Designing a nanobody against ribonuclease VapC

A phenylalanine on a strand of the Actinomyces ribonuclease VapC marks this binding site, which combines a hydrophobic patch with several glutamates. All structures and changes in binding described here come from computation, not from experiment.

The target sequence is: MIYYVDTSFLLLALLDQEGRAEAERVLQEGADEEALVSSALLEVELKQVASRAGLPGPAIDNALAEVELFSVDMVLREAGIVPGPIKTLDAVHVATAMALDSPLAPVAVLTHDRQMAACVRRCGLEVVDVAGNH

The starting nanobody is: QVQLQESGGGLVQAGGSLRLSCAASGRIFRLYNVGWYRQAPGKERELVATIGVFNETDYADSVRGRFTIARDNAKNTVYLQMNSLNPEDTAVYYCNAEKARYRSSGGDNYWGQGTQVTVSS

In silico complex, binder last:
Amino acid sequence: MIYYVDTSFLLLALLDQEGRAEAERVLQEGADEEALVSSALLEVELKQVASRAGLPGPAIDNALAEVELFSVDMVLREAGIVPGPIKTLDAVHVATAMALDSPLAPVAVLTHDRQMAACVRRCGLEVVDVAGNH
Amino acid sequence: QVQLQESGGGLVQAGGSLRLSCAASGRIFRLYNVGWYRQAPGKERELVATIGVFNETDYADSVRGRFTIARDNAKNTVYLQMNSLNPEDTAVYYCNAEKARYRSSGGDNYWGQGTQVTVSS
């Protein structure tokens, strides 16, 4: 299983939010298998949110060190045809996840955002979230 | 923790074809860039072809138009189809897997043991 993480899910582990322990467990499983992945957009998004939330830079760098990031430019065309409703940057995440999906290493998308989760399911990918999102 | 096994080498007459296979163990092989390299006796190892995580391909000029690299993620296998072989293609062919990291490329580089290709005149 390849675990594709977005900013919303990663923030569960970085902030004192409901579901933190479960999020940390899932993220650790992906990191231990060297299968925790995202888009290069994650770095920008996470740093912008962390700046507003006052998170220290080392915590951000440590979190990103566990995630294999993939280039945006290889999926820009596919991102444009991701079925909506979906925000533009989230479409890049979905396109990257779809491009990594394969029969022997299927992708699960780790997200705490309901719009992202709905889009991921429309694209036929598995969604993993923490308590409250059934 | 990728293990690579090459196969499909052998003896072939000039003008012939061979298909090499690089079979990988490990589900995370999907996340690796793969390259075929070759080394003839007394020569340095040279890059022949690459295929990336998103199936982007590249070829050495000496093989372009004759060789085709392909990736089958359902079988964790990368192929090198070699057509119009000539004696200068005689070498040991090695498969290489390198983790496709956006920020760095250190540490995760794996090699197979190689397969001999011999092209007779």

Numbering is sequential along each chain rather than by an antibody scheme, and mutations are always in the binder. Initially, the binder's Leu31 (CDR1), Val53 and Phe54 (CDR2) gather around that phenylalanine, target Phe70, while CDR3 faces target Glu34, Glu43 and Glu68. This design is the first baseline.

The mutant Arg27Glu, Arg30Tyr, Phe54Leu ranks far lower. In the baseline, Arg30 hydrogen-bonds to the backbone of target Ala99 and Leu100, and Phe54 lies against those residues, Phe70 and Met74. The mutant cannot be placed reliably, perhaps because tyrosine lacks arginine's hydrogen-bonding group and leucine covers less surface.

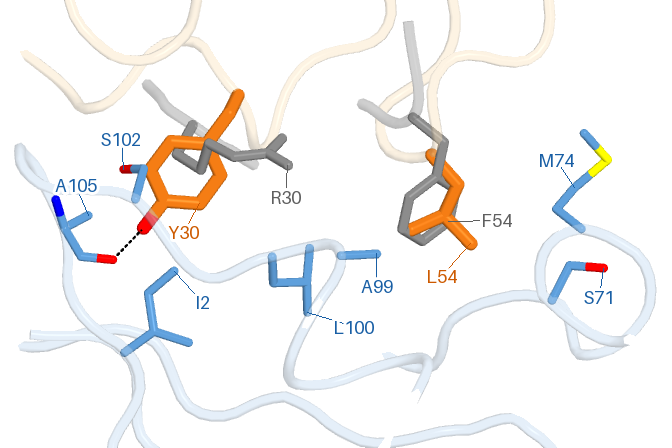
Arg30Tyr and Phe54Leu are shown with old side chains gray, new ones orange, and target residues, including Met74, Ala99 and Leu100, blue. In every panel, a dashed line is a polar contact in that particular model; the text follows the consensus of the predictions, so the two can differ.

Lys99Arg, in CDR3, is predicted to be helpful and becomes the baseline. Arginine keeps lysine's hydrogen bond to the target Glu34 backbone and its salt bridge to Glu68. The salt bridge to Glu34 disappears, as do some contacts of binder Arg101 and Tyr102. Arginine's broader charged group may suit this acidic spot, but the contacts do not explain the gain.

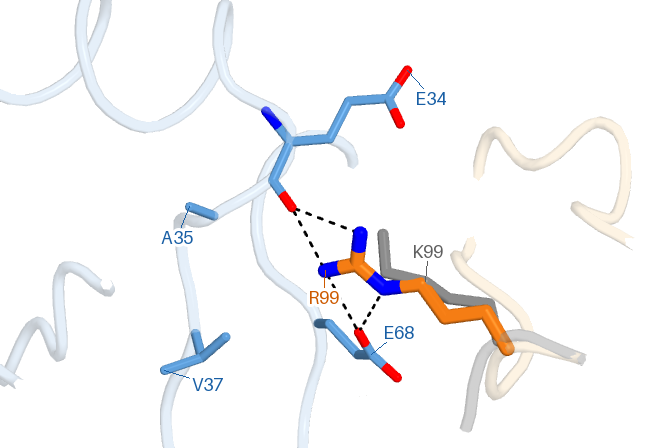
Lys99Arg is shown beside target Glu34 and Glu68.

Asp108Glu is predicted to be harmless but brings no gain, so the baseline stays. Either side chain puts a negative charge near target Glu34, presumably leaving any repulsion in place.

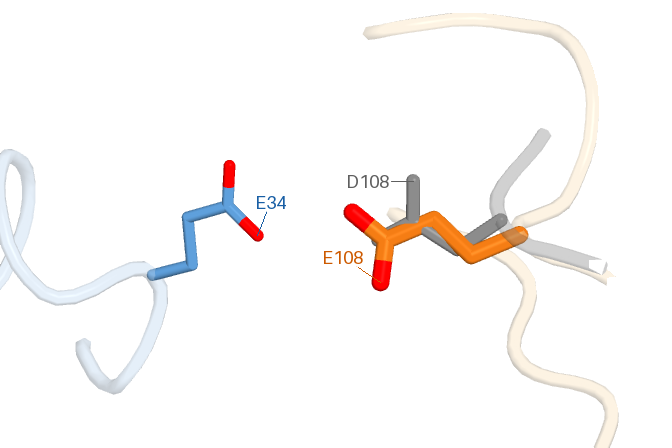
Asp108Glu is shown with target Glu34.

With Tyr32Leu, Val34Ala, Arg99Pro and Arg103Tyr, computed binding goes down sharply, and no dependable pose emerges. Binder positions 32 and 34 have no steady target contact to lose. The likelier cost is in CDR3, where neutral replacements cannot keep the salt bridges from Arg99 to target Glu68 and from Arg103 to target Glu43 and Asp61.

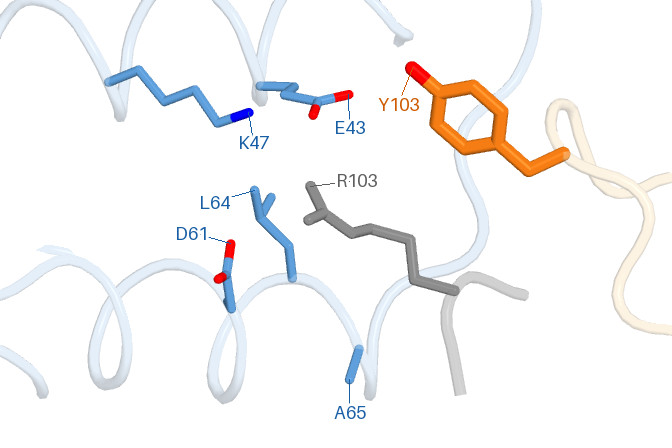
Arg103Tyr is overlaid on the earlier pose near target Glu43, Lys47 and Asp61.

Arg30Gln, Arg99Tyr and Arg103Val together come out far behind in the prediction. The binder has no convincing placement. Losing these arginines plausibly loosens both CDR1's hold on the target backbone and CDR3's pairing with the acidic surface.

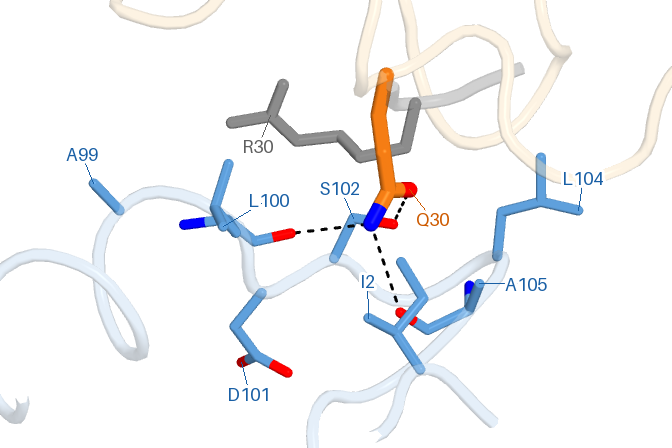
Arg30Gln appears with target Ile2, Ala99 and Leu100.

Combining Arg99Pro, Ser104Pro and Gly107Asp makes the modelled interaction much weaker and the pose uncertain. Ser104 only grazes target Ala65, and Gly107 has no steady partner. Beyond removing Arg99's bonds, the mutations may distort CDR3, and they add negative charge to a loop facing glutamates.

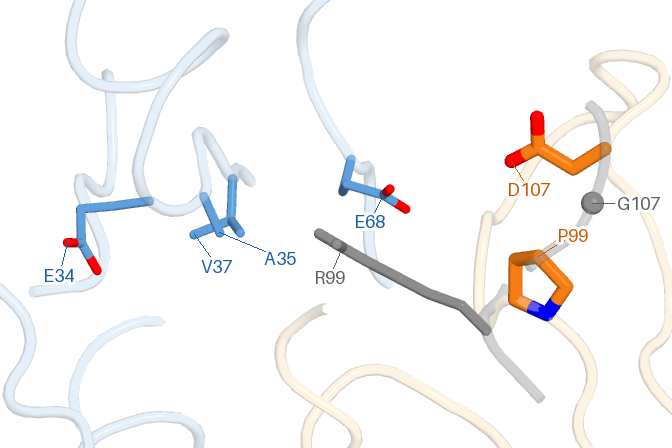
Arg99Pro and Gly107Asp appear with target Glu34 and Glu68.

The mutant Val34Ala, Tyr102Lys, Ser105Pro ranks higher and is the new baseline. Where Tyr102 only brushes the surface, Lys102 rests on target Ala65. Binder Arg103 gains contact with target Glu66, while Ile28 loses contact with target Glu34. Extra positive charge probably suits this region, although Ala34 and Pro105, without steady target contacts, could contribute through the binder's shape.

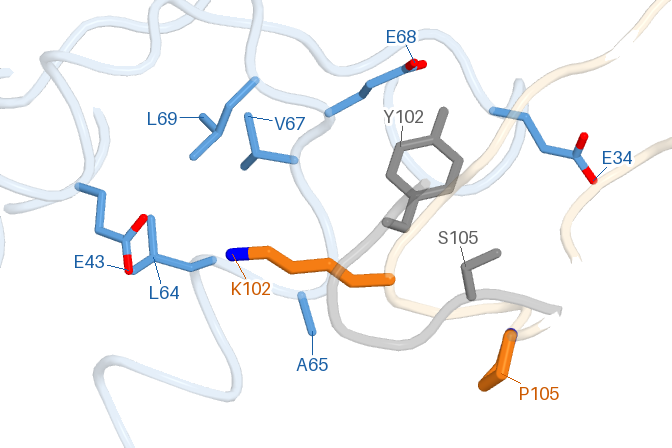
Tyr102Lys and Ser105Pro are shown with target Glu43, Ala65 and Glu68.

Ile28Leu, Phe54Trp and Arg101Glu are jointly predicted to be very harmful. Trp54 keeps the same neighbours as phenylalanine, and Leu28 settles against target Glu34 and Ala35. Glu101, however, gives up arginine's salt bridge to target Glu34 and sits against Glu68. Charge reversal is a reasonable suspect, though binder Arg30, Lys102 and Arg103 also lose contacts.

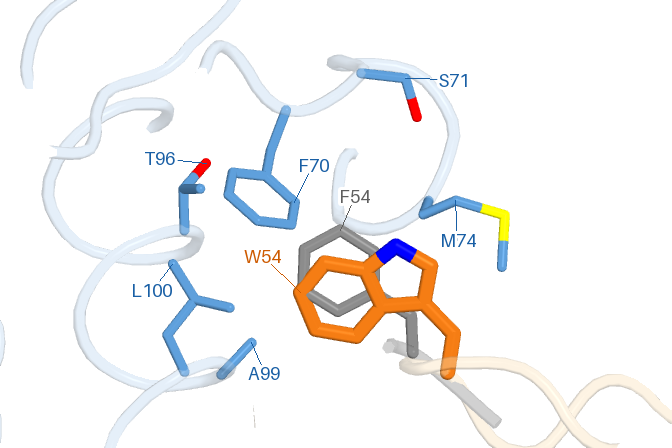
Phe54Trp is shown among target Phe70, Met74, Ala99 and Leu100.

With Asn55Asp, Ala100Gln, Asp108Glu and Asn109Thr, computed binding goes up, and all four join the baseline. Positions 55 and 109 still lack steady contacts, position 100 still skims target Glu68, and Glu108 remains near target Glu34. Binder Arg101 gains contact with target Glu68, so the benefit may be indirect. The mutated residues' own contacts do not account for it.

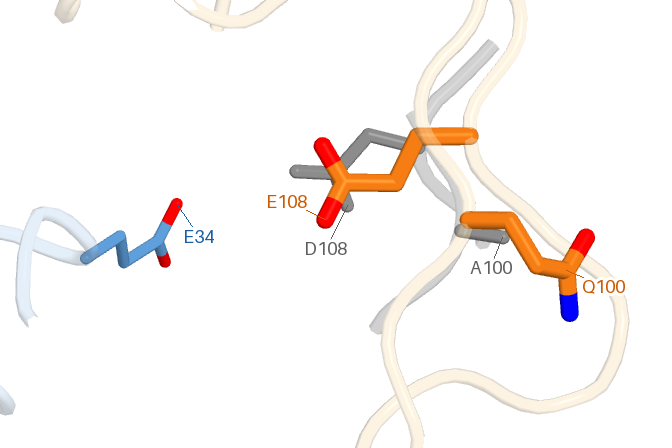
Asp108Glu and Ala100Gln appear with target Glu34.

In CDR1, Arg27Gly, Ile28Gln and Leu31Tyr give a mutant that ranks far lower and has no reliable pose. The baseline's Arg27 pairs with target Glu33, Ile28 touches target Ala35, and Leu31 nestles among target Ile2, Ala35, Val37 and Phe70. Glycine cannot form the salt bridge, and tyrosine may be too large and polar for leucine's place.

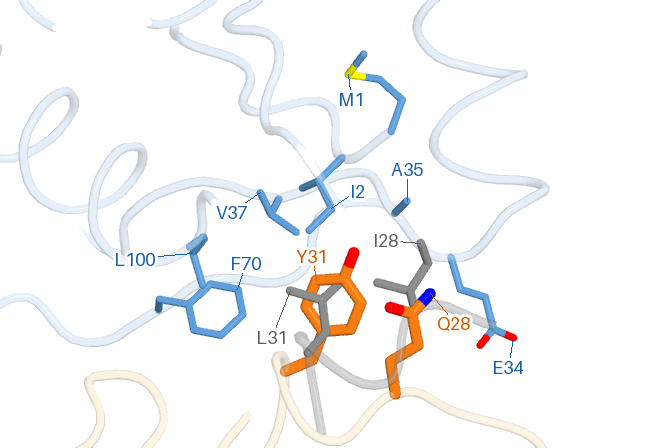
Leu31Tyr and Ile28Gln are shown with target Ile2, Ala35, Val37 and Phe70.

Asp58Tyr, Arg99Pro, Gln100Ala and Lys102Tyr weaken the modelled interaction greatly. Pro99 loses arginine's bonds to target Glu34 and Glu68. Tyr102 exchanges the salt bridge that Lys102 now makes to target Glu43 for contact with Ala40 and Leu69. Gains elsewhere, including Ala100 against target Phe70, apparently do not compensate.

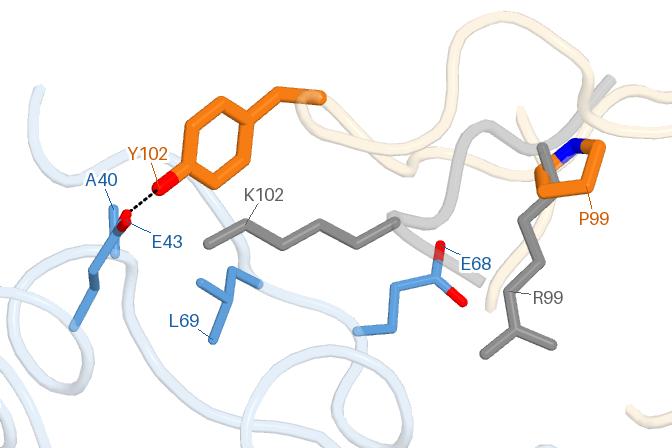
Lys102Tyr and Arg99Pro appear near target Ala40, Glu43, Glu68 and Leu69, with the old binder overlaid on the new pose.

The combination Ile28Thr, Glu56Arg, Lys102Tyr falls far behind in the prediction. Arg56 stays against target Met74 and adds a salt bridge to Asp73, but Thr28 hardly reaches target Ala35. Tyr102 trades target Glu43 for Leu64, and binder Arg101 loses its salt bridge to target Glu34. The CDR3 charge pairs may be worth more than the new one.

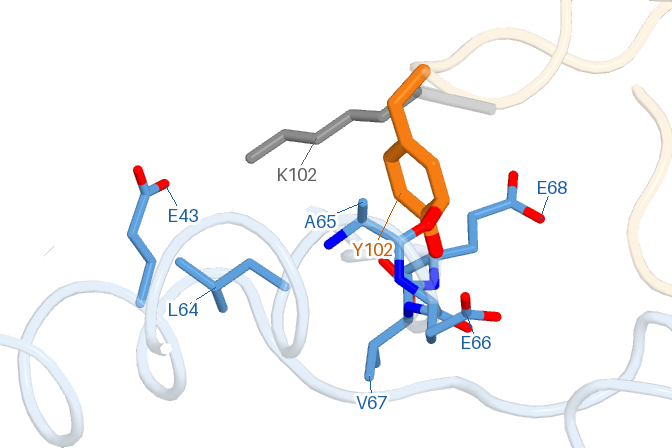
Lys102Tyr is shown with target Glu43 and Leu64.

For Arg30Gly, Leu31Asp and Val53Asn, computed binding drops steeply, leaving no trustworthy pose. Leu31 and Val53 both lean on target Phe70 in the baseline. Charged or polar groups are costly to bury against such a ring, and glycine removes the side chain of Arg30, so all three may contribute.

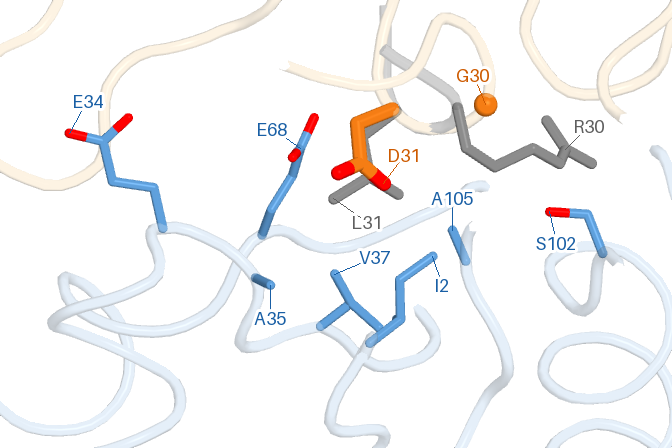
Leu31Asp and Arg30Gly are overlaid on the earlier pose near target Ile2, Ala35 and Val37.

Arg27Tyr, Leu31Phe and Arg103Leu are together predicted to be strongly harmful, and the binder's position becomes uncertain. The replacements cannot keep the salt bridges from Arg27 to target Glu33 and from Arg103 to target Glu66. Phe31 remains hydrophobic but might crowd its site.

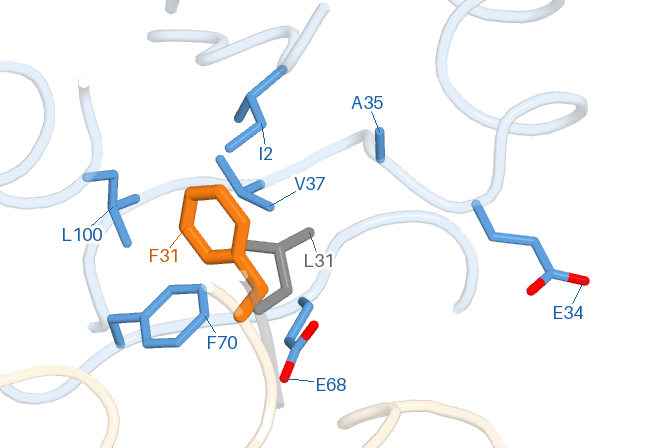
Leu31Phe is overlaid on the earlier pose among target Ile2, Val37 and Phe70.

The mutant Arg27Tyr, Ile28Tyr, Lys102Asn, Arg103Tyr ranks much lower. Each new residue makes a hydrogen bond, to target Met1, Glu33, Leu69 and Glu43 respectively, but the salt bridges to target Glu33, Glu43 and Glu66 are gone. Neutral hydrogen bonds seem a poor substitute for complementary charge here.

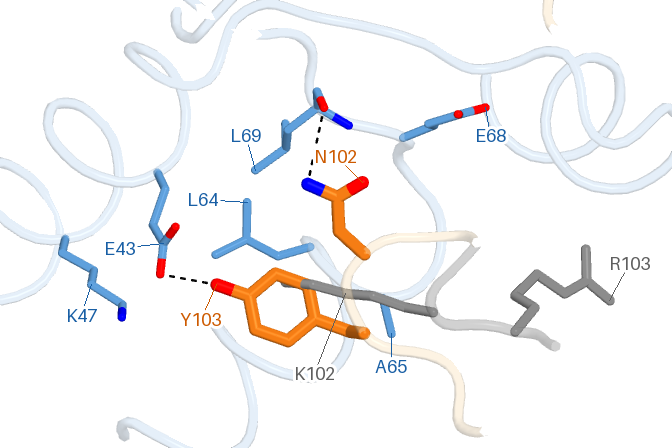
Arg103Tyr and Lys102Asn appear near target Glu43, Leu64 and Leu69, with the old binder overlaid on the new pose.

With Ile28Pro, Phe54Tyr and Lys102Gly, the modelled interaction gets far weaker. Position 28 shifts from target Ala35 to Ala105. Tyr54 hydrogen-bonds to the target Ser71 backbone but leaves Phe70 and Leu100, suggesting that its hydroxyl draws the ring aside. Binder positions 102 and 103 also lose their salt bridges, so the cause may be shared.

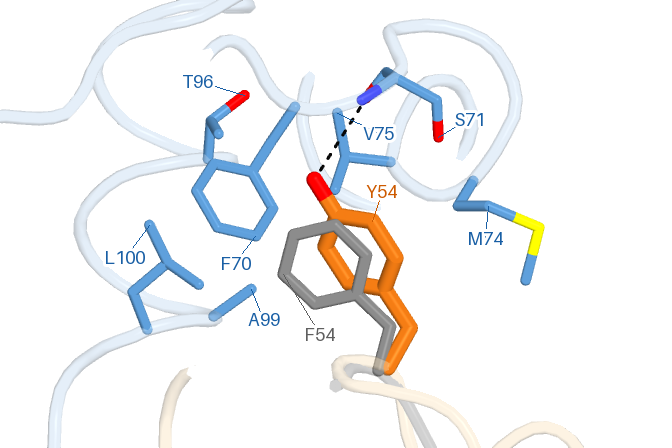
Phe54Tyr is shown with target Phe70, Ser71, Met74 and Val75.

The best design overall carries Val34Ala, Asn55Asp, Lys99Arg, Ala100Gln, Tyr102Lys, Ser105Pro, Asp108Glu and Asn109Thr. It comes out far ahead of the start in the prediction, with a confidently modelled interface.

Its sequence is: QVQLQESGGGLVQAGGSLRLSCAASGRIFRLYNAGWYRQAPGKERELVATIGVFDETDYADSVRGRFTIARDNAKNTVYLQMNSLNPEDTAVYYCNAERQRKRSPGGETYWGQGTQVTVSS

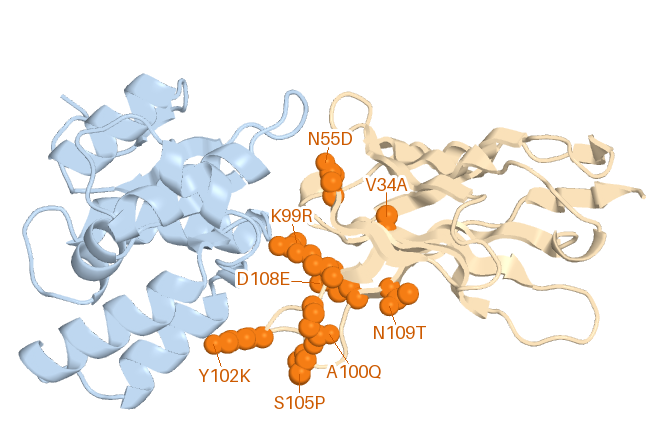
The final complex shows the target in pale blue and the binder in pale orange, with side chains that differ from the start as orange spheres.

The predictions favor a binder that covers the patch around target Phe70 with nonpolar side chains: Leu31, Val53 and Phe54, alongside an Arg30 that hydrogen-bonds to the target backbone. Around this core they favor positive charge, with binder Arg27, Arg99, Arg101, Lys102 and Arg103 meeting target Glu33, Glu68, Glu34, Glu43 and Glu66 respectively. Arginine over lysine at position 99 is the only gain isolated by a single mutation; the other preferences are inferred from combinations.

The predictions disfavor mutants that put polar or bulkier residues into the hydrophobic core, place proline at position 99, or neutralize or reverse the charges facing the glutamates, even when new contacts form in exchange.